Antibody variants against a yippee-like protein

The target is Protein yippee-like, from Mesangiospermae: MEEVNGLRLYCCSNCRNHVALHDDVISKAFQGKSGRAFLFGHALNVSVGSKEDRELMTGLHTVADVYCSDCKQVLGWKYERAYEESQKYKEGKFVLEKAKIVRENCY

The starting Fv, with heavy chain (HC) and light chain (LC) each numbered sequentially: VH: EVQLVQSGAEVKKPGSSVKVSCKASGGNFIILSISWVRQAPGQGLEWMGGIDIIYGTANYAQKFQGRVTITADESTSTAYMELSSLRSEDTAVYYCARLRIDGPSSTSSWGQGTLVTVSS VL: NFMLTQPHSVSESPGKTVTISCTRSSGNIRVYSVYWYQQRPGSAPTTVIYRNTNRPSGVPDRFSGSIDSSSNSASLTISGLKTEDEADYYCQSSDDSFYYKVFGGGTKLTVL

Here is the predicted structure of the unmutated complex.
Amino acid sequence: MEEVNGLRLYCCSNCRNHVALHDDVISKAFQGKSGRAFLFGHALNVSVGSKEDRELMTGLHTVADVYCSDCKQVLGWKYERAYEESQKYKEGKFVLEKAKIVRENCY
Amino acid sequence: EVQLVQSGAEVKKPGSSVKVSCKASGGNFIILSISWVRQAPGQGLEWMGGIDIIYGTANYAQKFQGRVTITADESTSTAYMELSSLRSEDTAVYYCARLRIDGPSSTSSWGQGTLVTVSS
Amino acid sequence: NFMLTQPHSVSESPGKTVTISCTRSSGNIRVYSVYWYQQRPGSAPTTVIYRNTNRPSGVPDRFSGSIDSSSNSASLTISGLKTEDEADYYCQSSDDSFYYKVFGGGTKLTVL
Repeated sequence: MEEVNGLRLYCCSNCRNHVALHDDVISKAFQGKSGRAFLFGHALNVSVGSKEDRELMTGLHTVADVYCSDCKQVLGWKYERAYEESQKYKEGKFVLEKAKIVRENCY
Repeated sequence: EVQLVQSGAEVKKPGSSVKVSCKASGGNFIILSISWVRQAPGQGLEWMGGIDIIYGTANYAQKFQGRVTITADESTSTAYMELSSLRSEDTAVYYCARLRIDGPSSTSSWGQGTLVTVSS
Repeated sequence: NFMLTQPHSVSESPGKTVTISCTRSSGNIRVYSVYWYQQRPGSAPTTVIYRNTNRPSGVPDRFSGSIDSSSNSASLTISGLKTEDEADYYCQSSDDSFYYKVFGGGTKLTVL
């Protein structure tokens, strides 16, 4: 169910669980395996998987996969640590893939 | 320690394509970023592009956009660089490399190089 | 786009110290980590400095990296020069997106 009281939502594309607030979008300029992805300051109703180091073109990061808590669909990843100073703004934040979320008709 | 081993030298005609392979061993391929760097005879290093293996997302230098394709095959732990519409100025040694290493175990960050000669 | 400018060549005697500069044409060099590579003739490059100042295992501590924001440059300093240090040296950094990489033109170090 979508709340109208100043809160706009993103929901899991599979089960429509509420997973992020529209106002928590930091950047829409990310990329994941399924295409475009959005960086969020916070995520809702998600589970965070095991930490893994990744040697990315933007530098070394420690990340964990992020799952919808209801249906277990992989939604994206969480940055646990960034080793480049310029990338530390990502720490603690969530990347949700656009193909895995919808803006409306949430339950 | 990850080691990068490349395919052997190639001789190509102008207008053709070349596909160079870069097999990673001794580590976890999927978490790597692999770049392709070339060096023409007597010249410096030139970055062509790179790929984040886990996301399959490649980025290319503008000079090579449209002629270069960088891919990876997780099942064989191998990255590929394909360069099309070859010209004589594409004669170079082509390296695969890990350009974002971060830690003490980084001494084997470059492949051995693959000489590609383009001649009529 | 941006450029990294290195001197074409430097030379110095064994036992002495040499510094190789790498000047960034635009963007603050402090923001975009600098890597340094050594290439001996006929060989693939090897990494001697990662993320501005760090050495991989096996690289002697006589190799050091530094950043100077006022000149917008990075430096590779090699002290106690040995004849085996004779090689080409390249700096490398990233653009504003951090995906696009650029190498400096390279510096030939001669140890006389």

Every structure and every shift in binding here comes from computation, not experiment.

1. In the starting design, our first template, HC R98 in CDR-H3 lies against target E55 and forms a salt bridge with it. What does HC R98K do? Prediction: The variant ranks far lower. No reliable bound structure emerges, but positive charge alone is apparently not enough. Arginine's reach and flat guanidinium group probably both matter.

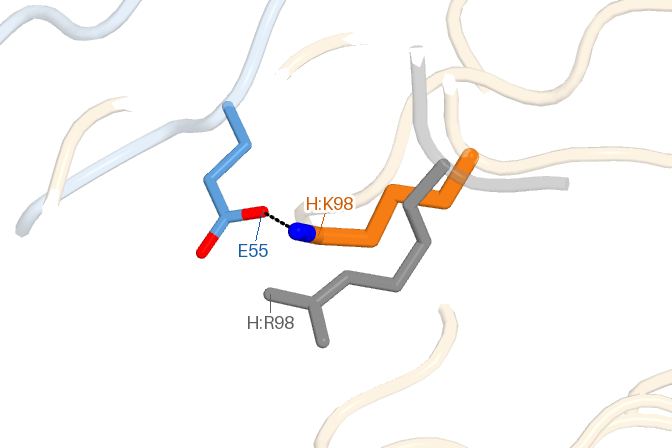
HC R98K beside target E55, with the old side chain gray, the new one orange and the target blue. The close-ups each come from a single predicted structure, whose polar contacts are dashed; a bond that most other predictions lack is treated as absent in the text.

2. HC I54 in CDR-H2 rests against target R54. How does the polar substitution HC I54Q fare? Prediction: Computed binding goes down. Glutamine keeps the contact and adds a hydrogen bond to target R54, while LC Y99 loses touch with target M57. The new bond may not repay the loss of a hydrophobic surface against the arginine.

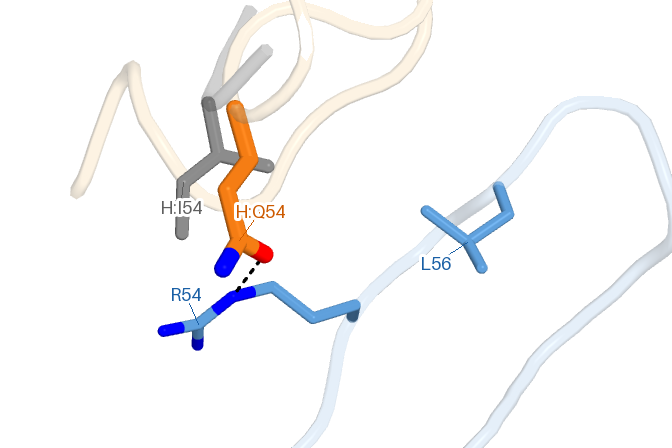
HC I54Q with target R54 and L56.

3. HC D52 in CDR-H2 touches target L56 and M57 and hydrogen-bonds to the M57 backbone. What follows from HC D52H? Prediction: It ranks far worse than the template. The variant cannot be placed on the target with confidence. A ring may be too bulky where a short side chain meets the target's backbone.

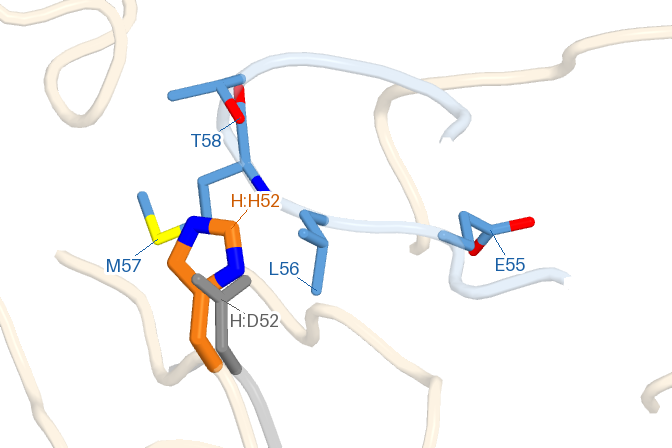
HC D52H laid onto the template's pose, with target E55, L56, M57 and T58.

4. HC D102 in CDR-H3 contacts target L60 and sits near the like charge of target E84. What if HC D102R reverses its charge? Prediction: The ranking is about the same, and the template stays. Arginine still touches target L60 and forms a salt bridge with target D53, while LC Y35 gains a hydrogen bond to target E84. However, HC R100 loses its salt bridge to target E84 and its packing against target M57, so gains and losses may cancel.

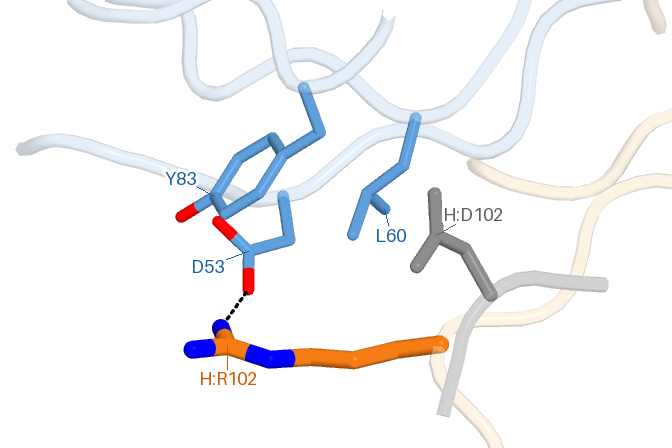
HC D102R with target D53, L60 and Y83.

5. LC Y99 in CDR-L3 lies against target M57 and T58. Where does the smaller LC Y99V rank? Prediction: About level with the template, which is kept. Valine retains only the target M57 contact. Elsewhere, HC I31 reaches target D53, HC S33 trades packing against target M57 for E55, and LC Y35 hydrogen-bonds to target E84. The ring seems dispensable, perhaps because other contacts adjust.

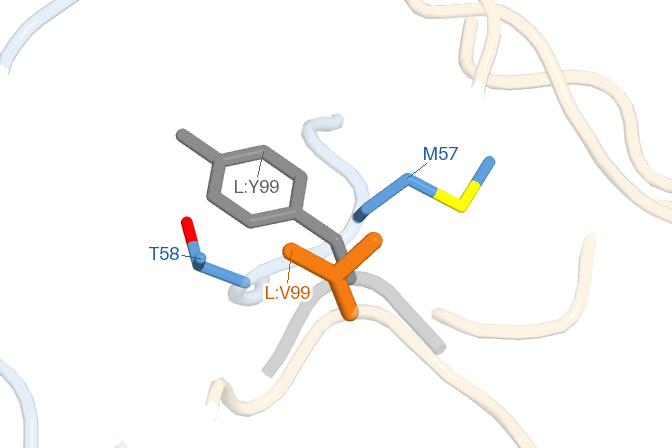
LC Y99V with target M57 and T58.

6. LC Y35 in CDR-L1 only grazes target E84. What comes of placing a positive charge here with LC Y35R? Prediction: The substitution is predicted to impair binding. Arginine also makes only marginal contact with target E84, and no salt bridge forms. The contacts do not explain the drop.

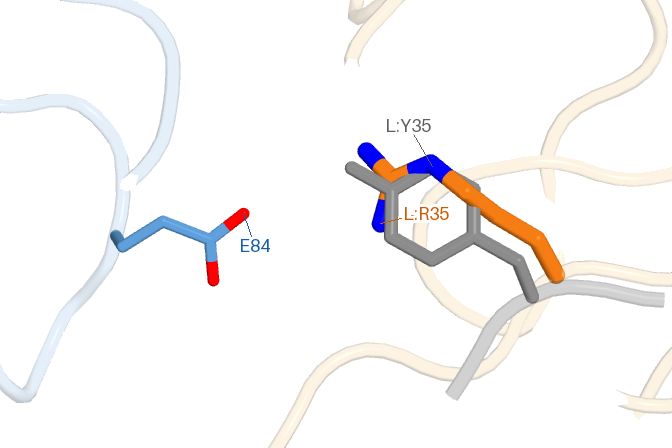
LC Y35R near target E84.

7. HC G50 in CDR-H2 makes glancing contact with target M57. What happens when HC G50E adds a side chain? Prediction: Computed binding goes down sharply. There is no dependable pose to inspect, but glutamate plausibly crowds the methionine and buries a charge beside it.

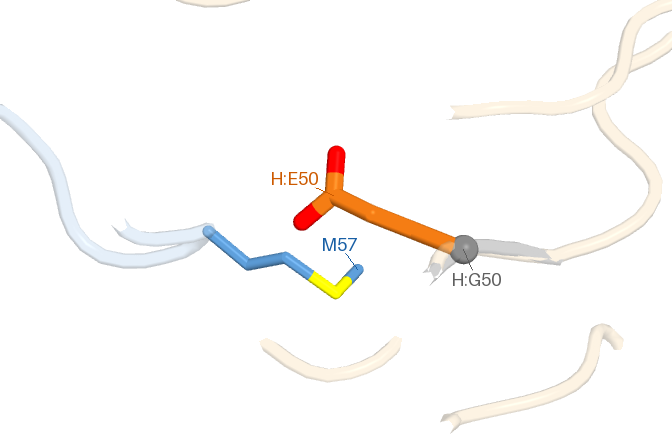
HC G50E laid onto the template's pose, with target M57.

8. Return to HC R98, with its packing and salt bridge to target E55. How does the aromatic substitution HC R98Y compare? Prediction: It ranks far lower, and its binding geometry is uncertain. Tyrosine offers a flat group without charge, and lysine a charge without a flat group, which suggests that this site needs arginine's combination.

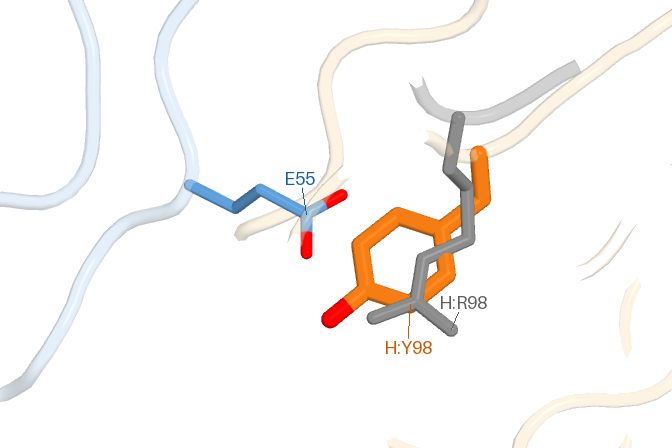
HC R98Y laid onto the template's pose, with target E55.

9. HC S33 in CDR-H1 shares a backbone-to-backbone hydrogen bond with target E55 and touches target L56 and M57. What should we expect of HC S33R? Prediction: This variant ranks far worse and yields no trustworthy complex. With the two backbones so close, there is probably no room for arginine, despite the acid nearby.

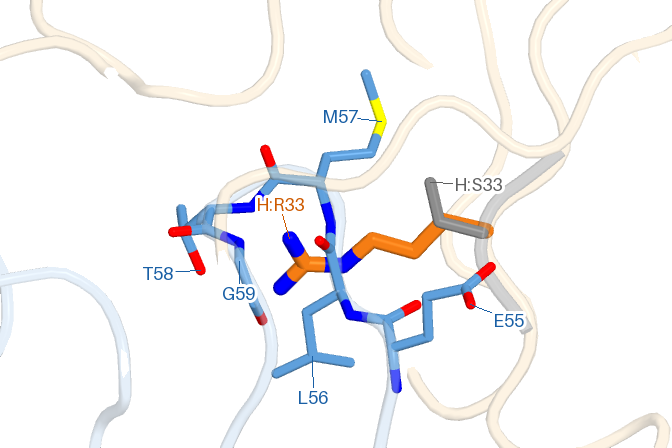
HC S33R laid onto the template's pose, with target residues E55 through G59.

10. Take the same serine, set against target E55, L56 and M57. What does the uncharged HC S33Y do? Prediction: It is predicted to impair binding severely, again without a convincing pose. Charged and neutral replacements fare alike, so size is the likely problem.

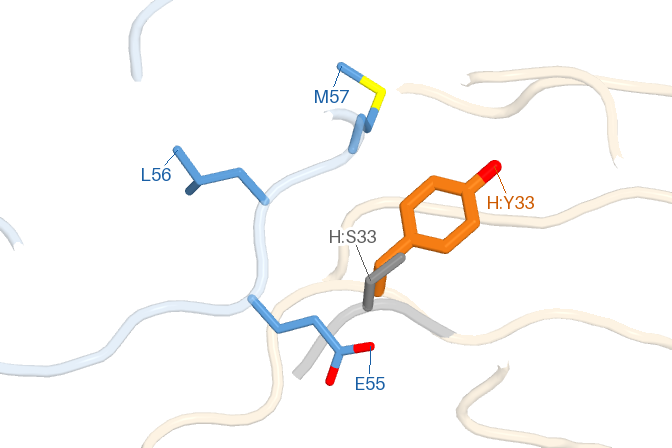
HC S33Y with target E55, L56 and M57.

11. LC K101 in CDR-L3 donates a hydrogen bond to the backbone of target M57. How does the nonpolar LC K101I fare? Prediction: It ranks higher and becomes the template. Isoleucine gives up the bond and packs against target M57 instead. Hydrophobic contact probably suits this spot better than a charge that must shed water to enter it.

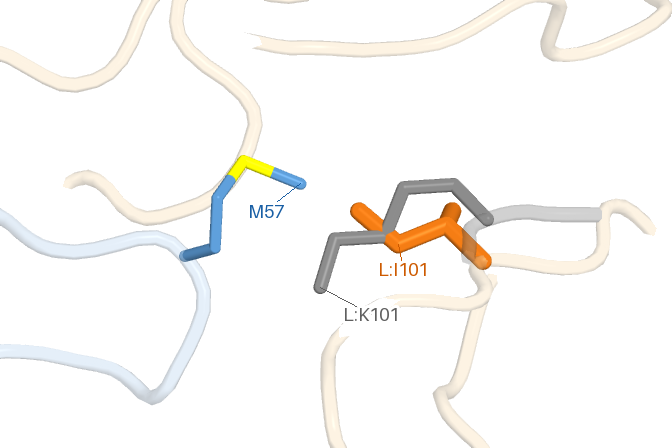
LC K101I beside target M57.

12. HC I30 in CDR-H1 has no consistent contact with the target. What is the effect of HC I30R? Prediction: Computed binding goes up, and the substitution joins LC K101I in the template. Arginine forms a salt bridge with target E52. It also approaches the positive target R54, but the attraction appears to outweigh that repulsion.

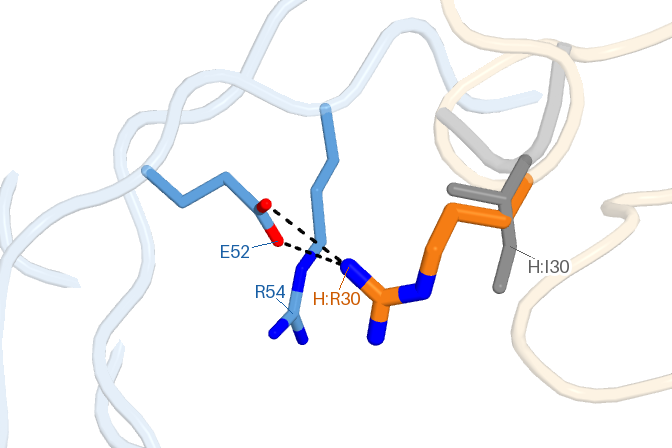
HC I30R with target E52 and R54.

13. LC F98 in CDR-L3 touches target T58 and S86 in the starting design, but holds no stable contact in the current template. What if LC F98G removes its side chain? Prediction: The variant ranks better and is the new template. Glycine merely brushes target M57, T58 and Q87, while the side chain of HC S33 gains a hydrogen bond to the target E55 backbone. The benefit is probably indirect, with a smaller, more flexible residue letting the interface settle.

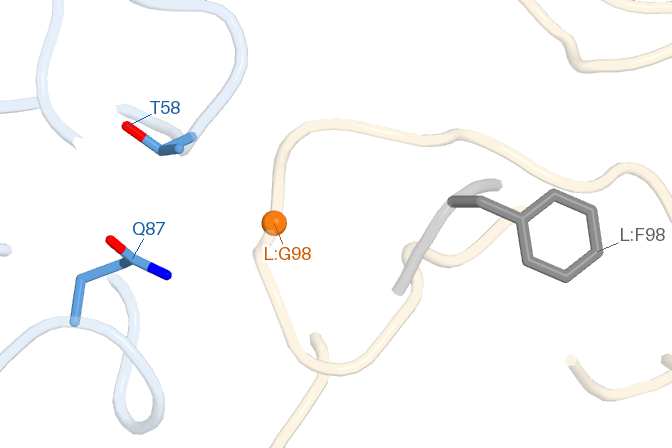
LC F98G with target T58 and Q87, the earlier binder laid onto the new pose.

14. HC S35 in CDR-H1 is just within reach of target M57. Where does the larger, hydrophobic HC S35I rank? Prediction: Lower than the template. Isoleucine does pack against target M57, but HC R100 loses both its own packing there and its salt bridge to target E84. The backbone bond between LC V31 and target S86 also goes. The added bulk seems to displace more than it contributes.

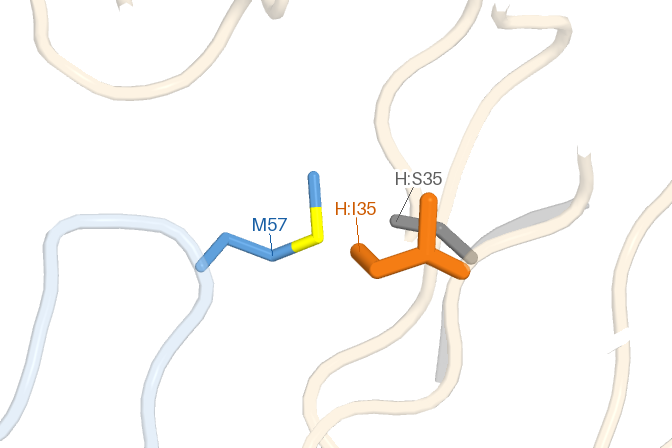
HC S35I beside target M57.

15. HC R100 in CDR-H3 lies against target M57 and G59, hydrogen-bonds to the M57 backbone and forms a salt bridge with target E84. What does HC R100Y change? Prediction: Computed binding goes down. Tyrosine preserves all those contacts except the salt bridge, which points to the charge as important. LC S33 also loses its backbone hydrogen bond to target E84, and LC I101 its contact with target M57, so the cost may be shared.

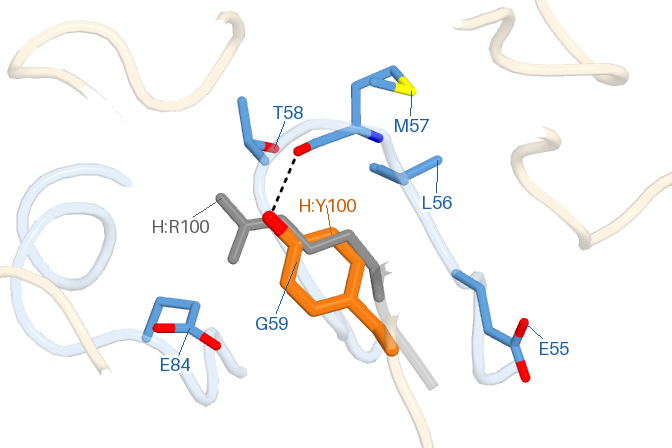
HC R100Y with target residues E55 through G59 and E84.

16. Consider HC D52 again, touching target L56 and M57 and bonded to the M57 backbone. How does HC D52V compare? Prediction: It ranks worse. Valine touches both residues but cannot make the bond. HC S33 shifts from target L56 and M57 toward E55, framework HC W47 loses target M57, and HC D102 picks up target Y83. The missing bond probably matters, though compact valine seems less disruptive than histidine.

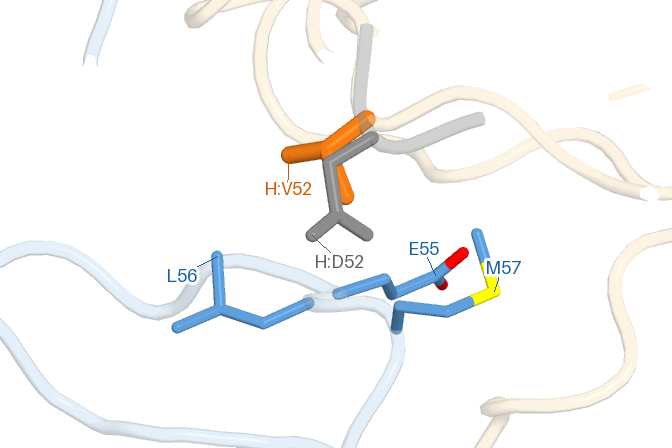
HC D52V with target E55, L56 and M57.

The best design overall is LC K101I + HC I30R + LC F98G, which ranks far higher than the start and has a confidently predicted interface.

Its sequence: VH: EVQLVQSGAEVKKPGSSVKVSCKASGGNFRILSISWVRQAPGQGLEWMGGIDIIYGTANYAQKFQGRVTITADESTSTAYMELSSLRSEDTAVYYCARLRIDGPSSTSSWGQGTLVTVSS VL: NFMLTQPHSVSESPGKTVTISCTRSSGNIRVYSVYWYQQRPGSAPTTVIYRNTNRPSGVPDRFSGSIDSSSNSASLTISGLKTEDEADYYCQSSDDSGYYIVFGGGTKLTVL

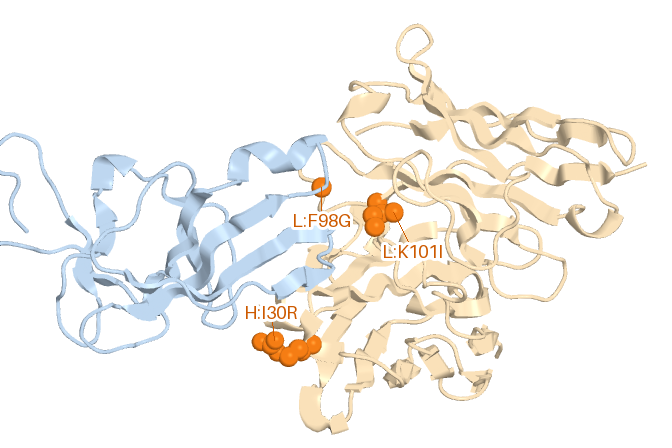
The whole final complex, with the target pale blue, the binder pale orange and the side chains that differ from the start as orange spheres.

What, then, does this target want from a binder? The predictions favor a close fit along target E52 through L60, with positive charges placed to meet its acids. That means arginine at HC 98 for target E55, at HC 30 for target E52, and at HC 100 for the nearby target E84. Where the binder meets the target's backbone, they favor short hydrogen-bonding side chains: serine at HC 33 and aspartate at HC 52.

Around target M57, they favor hydrophobic isoleucine at LC 101, with glycine at LC 98 in the same loop. Against target R54, isoleucine at HC 54 ranks above glutamine. HC 102 and LC 99 each tolerate the one alternative tried.

The predictions argue against large side chains at HC 33 and HC 52, glutamate at HC 50, isoleucine at HC 35, arginine at LC 35, and even the conservative lysine at HC 98. A new contact seems to help most when it leaves the neighboring ones intact.